# Fitting an antibody to a four-helix bundle

Our target was a four-helix bundle protein from a Planctomycetota bacterium. The site was a mostly helical surface that brought together stretches from both ends of its chain.

The target sequence: MRFEELRVWQEARKLVRDVHVALKHLRNDAGLGDQMRRAAISVVSNIAEGNDRGTSREFRQFLIIARGSCGELRAQLYVASDLGYLDEGRFTELTTQASVLSKMLSAFIASLTKQ

The starting antibody Fv: VH: EVQLQQSGAELVKPGSSVKISCKTSGDDIIFYAINWVKQSHGKSLEWIGNIEAYNDETRYNQKFKGKATLTVDKSSSTAYIQLNSLTSEDSAVYYCARHDLLEPSVGDIYLDYWGQGTTLTVSS VL: DIVMTQSPASLSASVGDTVTITCRASEFISNYLTWYQQKQGGSPQLLVYAASNLADAVPSRFSGSGSGTQFSLKINRLQPEDFGTYYCQHGSSYPLAFGGGTKLEIK

Co-folded model of the target and the binder:
């Protein structure tokens, strides 16, 4: 299966875009915005790399890394909200999106473990 | 146990609107896309559209754009379809049915659980 | 849009018979074909997904096969509870679409 056909990859791609939009106005943030963009990109990149490695064992390893990056981003969203960089509506939308994506990754990891 | 419980039968006049509810229980609605399906005279099934609960993203069959509006209330785990400008052609049974967004592929869309159906009768 | 053509439209059979229902897609849909069963007075229920995977609690006398554009549902040793209407559905792209249905009646 091509990684473009994976729901987790498509959702990770949307998350990258939504994080970028939410942070486009951010200045003097001690590098937090850059870290958040990197964490989001890491999710989409690890899903794609794991899929293209060609084995379920390698794919699972990369999905675990992707889930870790998704958790990192979710933590950073709380920090961004605490510092006033995100309004409450945007914070709620992004944290929900990241939490759902983390659950999708966990379900996929579990499906590969049964092999 | 997973259940999709729909609101009761509706008898309405042409030109009016109706809103049908679909309450889910058992699993968190946020991980599902709620689909709506029309069944005319107990035979043909037509997909109306769906809504992904976690992001409110909607998709409509072009045939039903302007006729149907899909919404979801995550706090009550309830999806809704509003049907506008009703005519006798809208008389049918309407089902909600869900697709699990935890399935890995976007290309394998199937409806694992269905509501009991809501009969809509539009008569003058 | 992908059109699903289902045949036959109706079918009479006796308990113990083996029956086959077919479904054809107007475009390639891989194995993204689903079968539903609707008993009289009830809602459709998932029977087979991904062309050949039986849903939970579906008896093994049901089997699905096919890929691409041509698909079949086979019911072995037909039981009284199997009568009703069967629908195929493609899920490969939006809009989703159903076949016209096959009404299975017991002789």
């Amino acid at each position: 299966m091509r990684f473009e056909e994976l729901r987790v990859w498509q959702e990770a791609r949307k998350l990258v875009r939504d994080v970028h939009v939410a942070l486009k106005h951010l200045r003097n943030d001690a590098g937090l915005g850059d870290q958040m963009r990197r964490a989001a990109i890491s999710v989409v990149s690890n899903i794609a790399e794991g899929n293209d490695r060609g084995t379920s064992r390698e794919f699972r390893q990369f999905l675990i890394i992707a889930r870790g990056s998704c958790g990192e981003l979710r933590a950073q969203l709380y920090v961004a909200s605490d510092l006033g960089y995100l309004d409450e509506g945007r914070f709620t939308e992004l944290t929900t999106q990241a939490s759902v994506l983390s659950k999708m990754l966990s379900a996929f990891i579990a499906s590969l473990t049964k092999q | 146990e997973v259940q999709l419980q729909q609101s009761g039968a509706e008898l309405v006049k042409p030109g009016s609107s109706v809103k049908i509810s679909c309450k889910t229980s058992g699993d968190d609605i946020i991980f599902y896309a709620i689909n709506w399906v029309k069944q005319s005279h107990g035979k043909s099934l037509e997909w109306i559209g769906n809504i992904e609960a976690y992001n409110d993203e909607t998709r409509y069959n072009q045939k039903f754009k302007g006729k149907a509006t899909l919404t979801v209330d995550k706090s009550s785990s309830t999806a809704y379809i509003q049907l506008n400008s009703l005519t006798s052609e809208d008389s049918a049974v309407y089902y909600c049915a869900r697709h699990d967004l935890l399935e890995p592929s976007v290309g394998d869309i199937y409806l694992d659980y269905w509501g009991q159906g809501t009969t809509l009768t539009v008569s003058s | 849009d992908i059109v699903m053509t289902q045949s036959p439209a109706s079918l009479s059979a006796s308990v113990g018979d083996t029956v086959t229902i077919t479904c054809r897609a107007s475009e390639f849909i891989s194995n993204y074909l689903t079968w539903y069963q609707q008993k009289q007075g009830g809602s459709p229920q998932l029977l087979v997904y991904a062309a050949s995977n039986l849903a939970d609690a579906v008896p093994s006398r049901f089997s699905g096969s096919g890929s691409g554009t041509q698909f079949s549902l086979k019911i072995n040793r037909l039981q009284p509870e199997d009568f009703g209407t069967y629908y195929c559905q493609h899920g490969s792209s939006y809009p989703l679409a159903f076949g016209g249905g096959t009404k299975l009646e017991i002789k």

Every structure and binding outcome here was predicted by computer, and none was measured in an experiment. I'll mark the antibody's heavy and light chains with H: and L: and leave target residues bare, numbering each chain sequentially. Each round was compared with the baseline, the best design up to that point.

## The surface around V100

We began with H:I30->L in CDR-H1, which, taken on its own, appeared to favor predicted binding. The isoleucine had rested against V100, whereas the leucine made no steady contact, so the contacts did not explain the gain. This became the baseline.

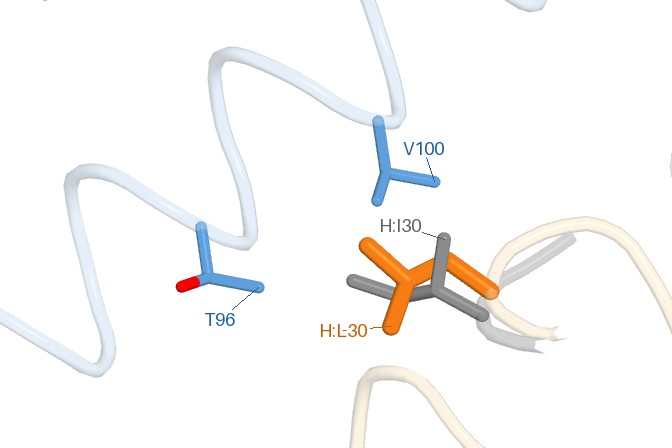
H:I30->L beside T96 and V100, with the old side chain in gray, the new one in orange and target residues in blue. Here and below, any dashes link polar atoms that lie close in one sampled model; the text counts only contacts that most of the models share.

With H:Y54->F, H:S105->F and H:G107->N, the binder was predicted to hold the target more firmly. Losing its hydroxyl, H:54 gave up a hydrogen bond to E11 and lay against M104 as well as V100. H:F105 reached L6 in addition to M1, H:N107 grazed E5, and H:H99 gained a hydrogen bond to R7. Broader nonpolar contact may have helped, though no single mutation could be credited. All three were kept.

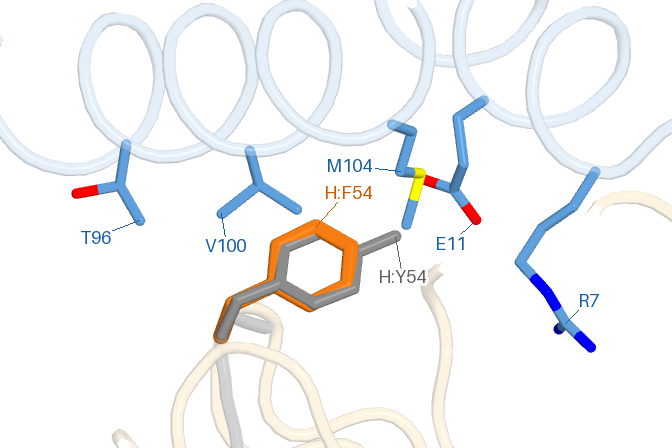
H:Y54->F with E11, V100 and M104.

## CDR-H3 alongside R7

For H:L101->P with H:P104->E, the call was that predicted binding was sharply down. Both original residues had made backbone hydrogen bonds to R7, and H:P104 had leaned on F108. The variant could not be placed reliably. Plausibly, the new proline distorted the loop, or glutamate suited the aromatic neighbor poorly. The baseline stood.

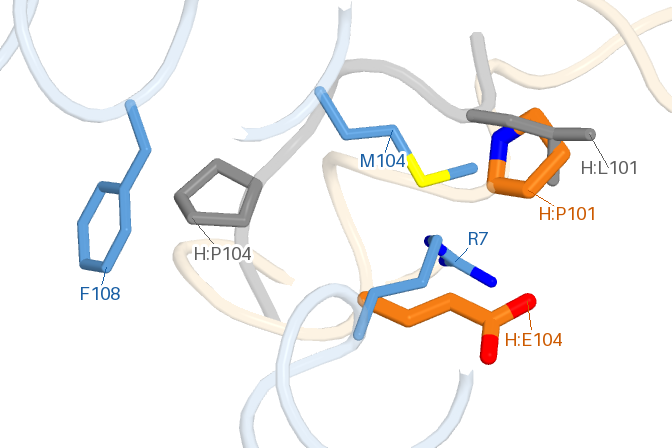
H:L101->P and H:P104->E, laid onto the earlier pose near R7, M104 and F108.

The complex carrying H:H99->L, H:L101->V and H:P104->Y was modelled as binding far less tightly than the baseline. All three original residues had hydrogen-bonded to R7. Again no trustworthy pose emerged, so I could only suspect that the loop's fit around that arginine had been disrupted.

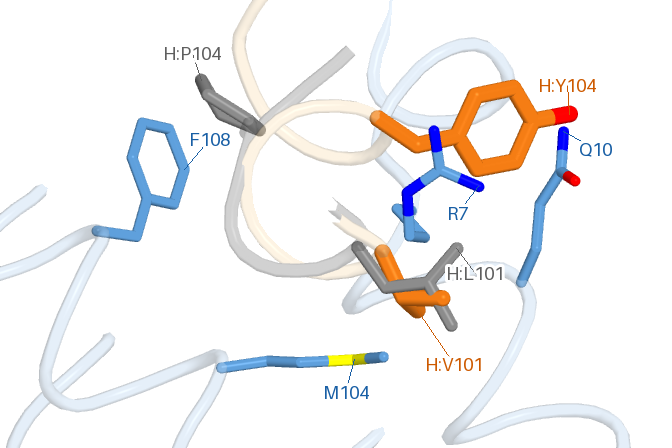
H:L101->V and H:P104->Y, superimposed on the earlier pose by R7, Q10, M104 and F108.

## CDR-H2 between E11 and V100

With H:F54->K, the binder's computed affinity fell steeply. Lysine formed a salt bridge with E11, but surrendered the ring's contacts with V100 and M104 and came near the positive K14. Apparently, one favorable charge pair could not pay for lost packing and a repulsive neighbor. Phenylalanine stayed.

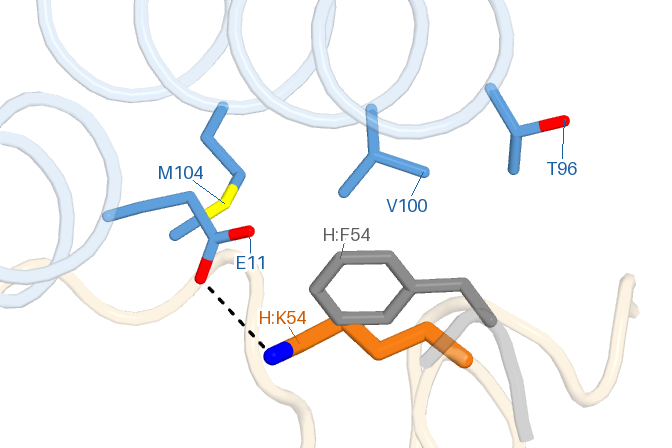
H:F54->K among E11, T96, V100 and M104.

## CDR-H3 from E5 to F108

Against the target, the H:V106->I variant was predicted to perform better than the baseline. Both residues made a backbone hydrogen bond with E5 and nestled against E5, R7 and Q10. The partners were unchanged, but isoleucine's extra carbon may have filled the space more snugly. It was carried forward.

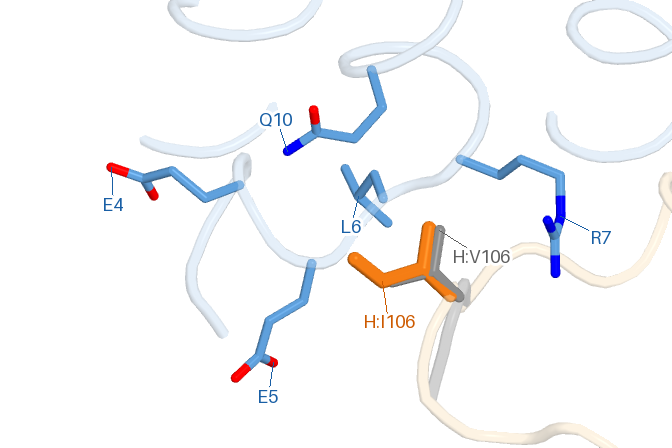
H:V106->I next to E5, R7 and Q10.

Taken on its own, H:P104->I appeared to disfavor binding in the model. Isoleucine preserved both the backbone hydrogen bond with R7 and the contact with F108, leaving no obvious cause. My inference was that proline's ring helped hold the loop in its binding shape. Proline remained.

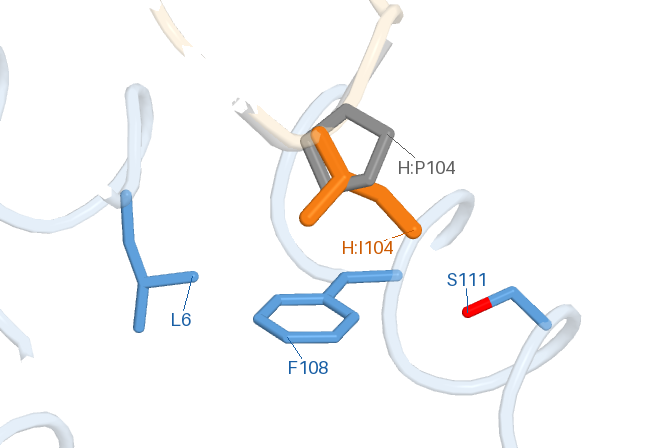
H:P104->I near L6, F108 and S111.

With H:H99->Y, the binder was expected to hold the target about as firmly as before. Tyrosine hydrogen-bonded to R7, as histidine had, and also pressed against it. That added contact brought no evident benefit, and the baseline kept histidine.

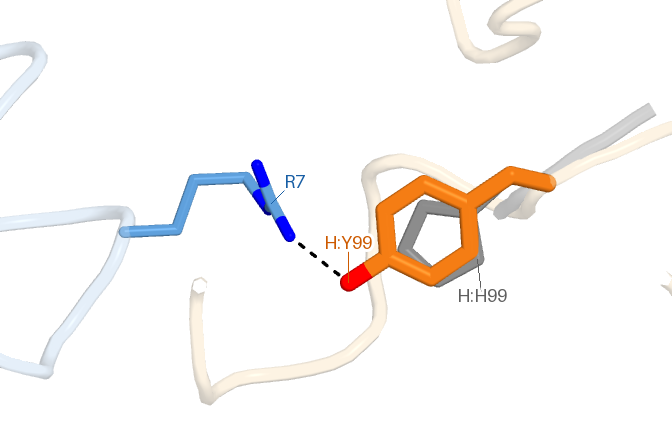
H:H99->Y beside R7.

## The helix bearing K103 and A107

The call for H:F31->M with H:L102->K was that predicted binding was up. Methionine retained the contacts with V100 and K103. Lysine touched only A107, where leucine had also met K103 and M104, while H:D28 gained a salt bridge with K103. That bridge may have outweighed the lost packing, although this round could not separate the mutations. Both entered the baseline.

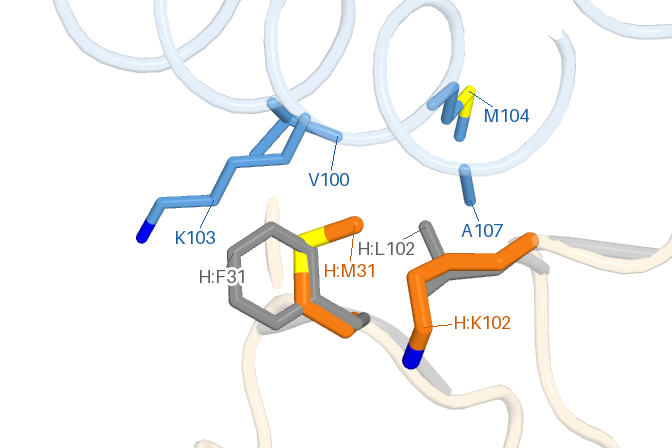
H:F31->M and H:L102->K along V100, K103, M104 and A107.

## The polar stretch from E5 to K14

With H:E57->Y, H:I106->E and L:Y32->N, the modelled complex bound far less tightly than the baseline. H:57 lost its salt bridge to K14, and L:32 its faint touch on E5. H:E106 still met R7 but lost the backbone hydrogen bond with E5, perhaps because the two acids repelled each other. H:H99 and H:L101 also let go of R7, which paired with H:E52 instead. The blame could not be divided, and none of the three was kept.

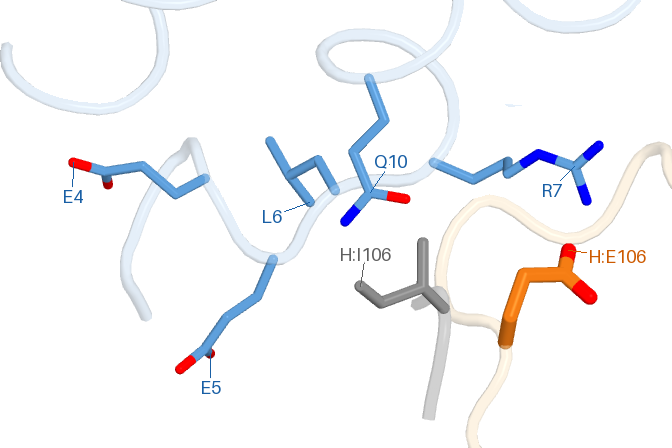
H:I106->E with E4, E5, R7 and Q10.

With H:I106->H, predicted affinity for the target fell. Histidine kept the backbone bond with E5 and added a hydrogen bond to Q10, but lacked isoleucine's packing against E5 and R7. Once more, R7 traded H:H99 and H:L101 for H:E52. The new polar contacts seemed a poor exchange, and isoleucine stayed.

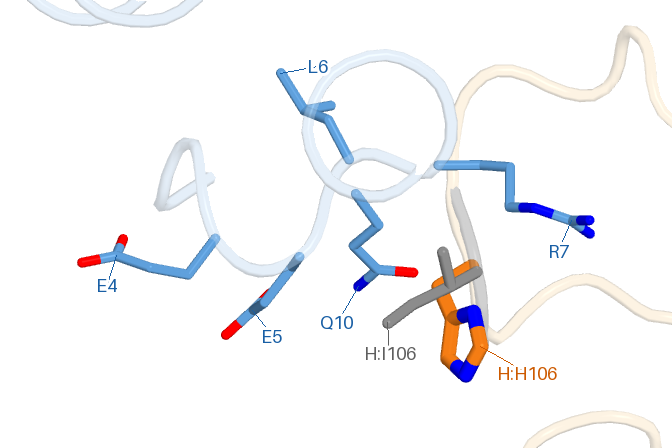
H:I106->H facing E5, R7 and Q10.

## CDR-H3 near M1, Q10 and A107

The variant with H:K102->R and H:F105->S performed better than the baseline in the prediction. Arginine lay against A107, as lysine had. Serine, the starting residue at H:105, kept M1 but released L6, and H:E103 lost a backbone hydrogen bond to R7. These contacts did not account for the gain, but they suggested that a ring at H:105 was dispensable. Both mutations were adopted.

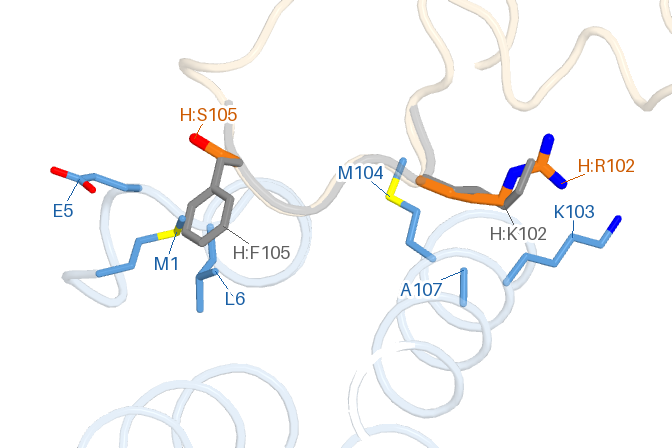
H:K102->R and H:F105->S with M1, L6, K103 and A107.

Taken together, H:F54->Q and H:I106->M appeared to disfavor predicted binding strongly. Glutamine kept V100 but lost the contact that phenylalanine by then made with Q97, and H:L101 came away from M104. Methionine retained all of isoleucine's partners and added L6. Losing the ring may have hurt, as may swapping a branched side chain for a flexible one. The baseline was unchanged.

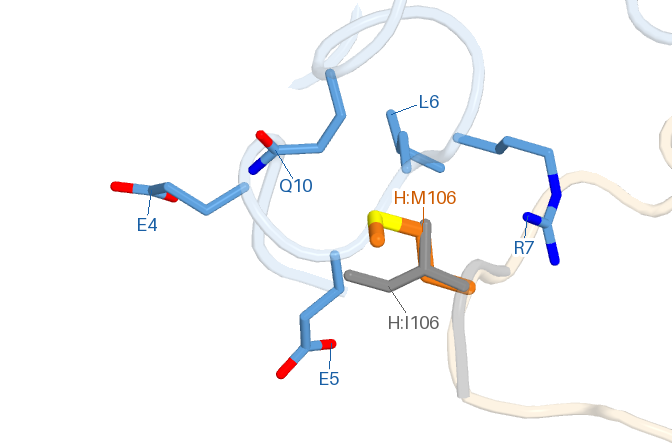
H:I106->M against E5, L6, R7 and Q10.

## The nonpolar surface from V100 to F108

With H:M31->F, the modelled binder held the target less firmly. Either side chain covered V100 and K103, but restoring phenylalanine cost the H:D28 salt bridge to K103 and the H:F54 contact with Q97, even as H:L30 settled onto V100. This reversal isolated a benefit of methionine, perhaps that it left its neighbors room to engage. Methionine was retained.

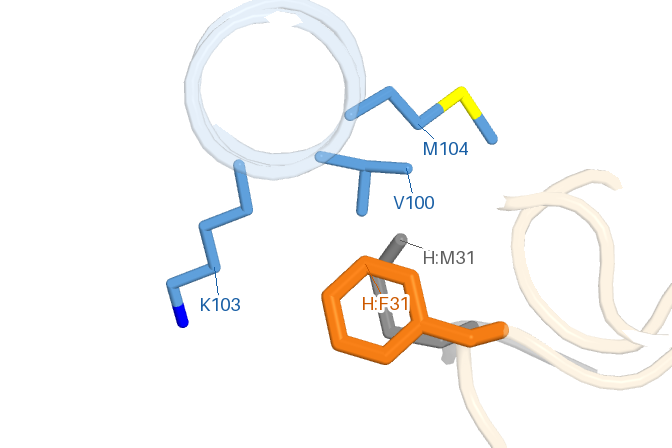
H:M31->F over V100, K103 and M104.

For H:P104->L, the call was that computed binding was down. Like isoleucine earlier, leucine kept the backbone bond with R7 and the contact with F108. Matching proline's partners was again insufficient, which pointed toward backbone shape as the reason. Proline kept its place.

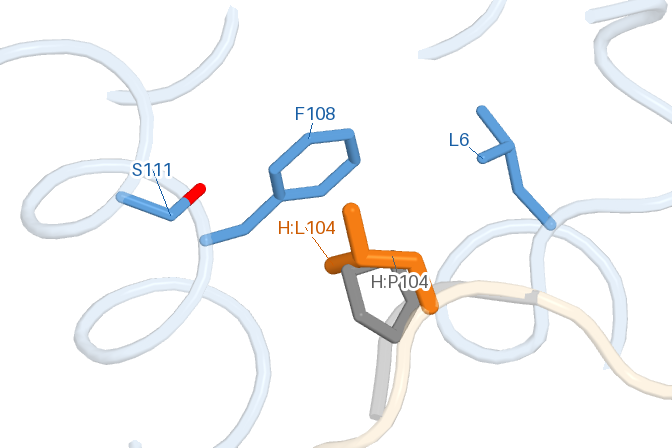
H:P104->L beside L6, F108 and S111.

The complex with the H:L30->I variant was predicted to bind about as tightly as the baseline. Leucine had only brushed T96 and V100. Isoleucine sat more fully on V100 and H:E103 regained its backbone bond to R7, but the H:D28 salt bridge disappeared. These changes may have cancelled out. Leucine stayed, though its early advantage was no longer evident in this background.

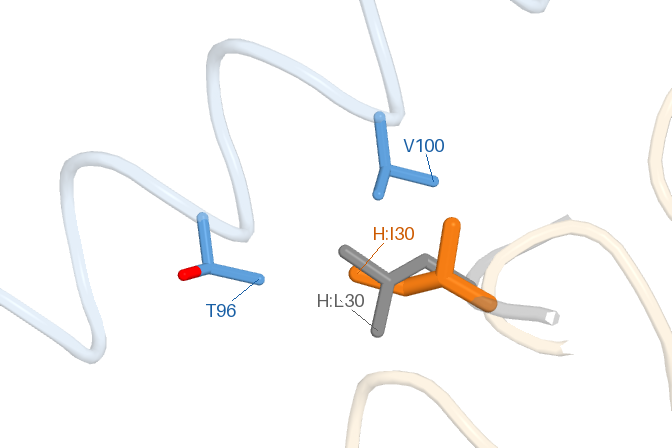
H:L30->I near T96 and V100.

With H:R102->A and H:P104->M, the binder's expected affinity dropped a long way. Alanine merely skimmed M104 and A107, where arginine had packed against A107. H:M104 preserved proline's contacts with R7 and F108, and H:M31 picked up the target's M104. Thinner packing and a looser loop were both plausible causes, and neither mutation was kept.

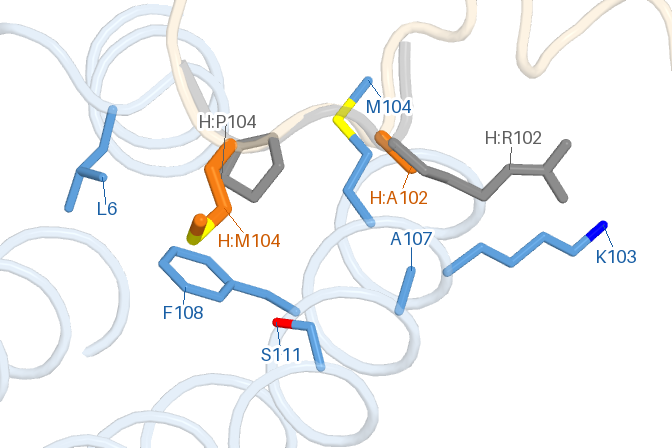
H:R102->A and H:P104->M with the target's L6, M104, A107 and F108.

## What this target wants from a binder

The best design was the one produced by H:K102->R and H:F105->S. Relative to the start, it carried H:I30->L, H:F31->M, H:Y54->F, H:L102->R, H:V106->I and H:G107->N. Its predicted binding was far better, and its interface was modelled with confidence.

Its sequence: VH: EVQLQQSGAELVKPGSSVKISCKTSGDDILMYAINWVKQSHGKSLEWIGNIEAFNDETRYNQKFKGKATLTVDKSSSTAYIQLNSLTSEDSAVYYCARHDLREPSINDIYLDYWGQGTTLTVSS VL: DIVMTQSPASLSASVGDTVTITCRASEFISNYLTWYQQKQGGSPQLLVYAASNLADAVPSRFSGSGSGTQFSLKINRLQPEDFGTYYCQHGSSYPLAFGGGTKLEIK

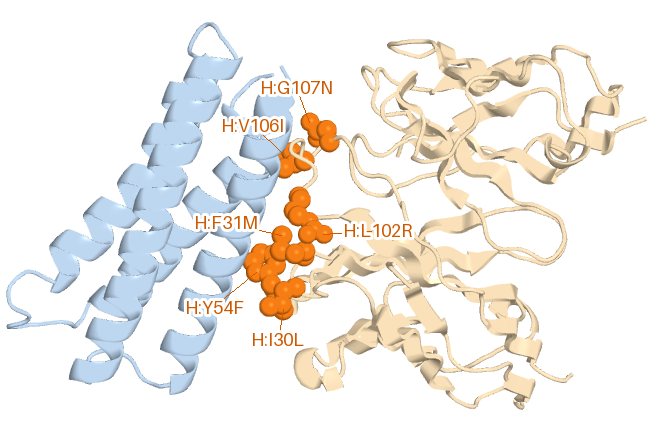
The whole final complex, with the target in pale blue, the binder in pale orange and side chains that differ from the start as orange spheres.

So what should you take away? The predictions favored a CDR-H3 that met the target backbone to backbone, through H:104 at R7 and H:106 at E5. They preferred proline at H:104, against F108, and the branched, nonpolar isoleucine at H:106. Around R7, the best design kept H:L101 and a hydrogen-bonding side chain at H:99, where histidine and tyrosine served about equally.

Over V100, the predictions favored phenylalanine at H:54 and flexible methionine at H:31. Acidic H:D28 and H:E57 paired with K103 and K14, though neither was tested alone. H:30 accepted leucine or isoleucine, while arginine at H:102 and serine at H:105 were supported only as a pair.

The predictions argued against replacing H:P104, even with residues that reproduced its contacts, and against putting charged or polar side chains at H:54 or H:106. At those two positions, a new salt bridge or hydrogen bond did not appear to repay the packing it displaced.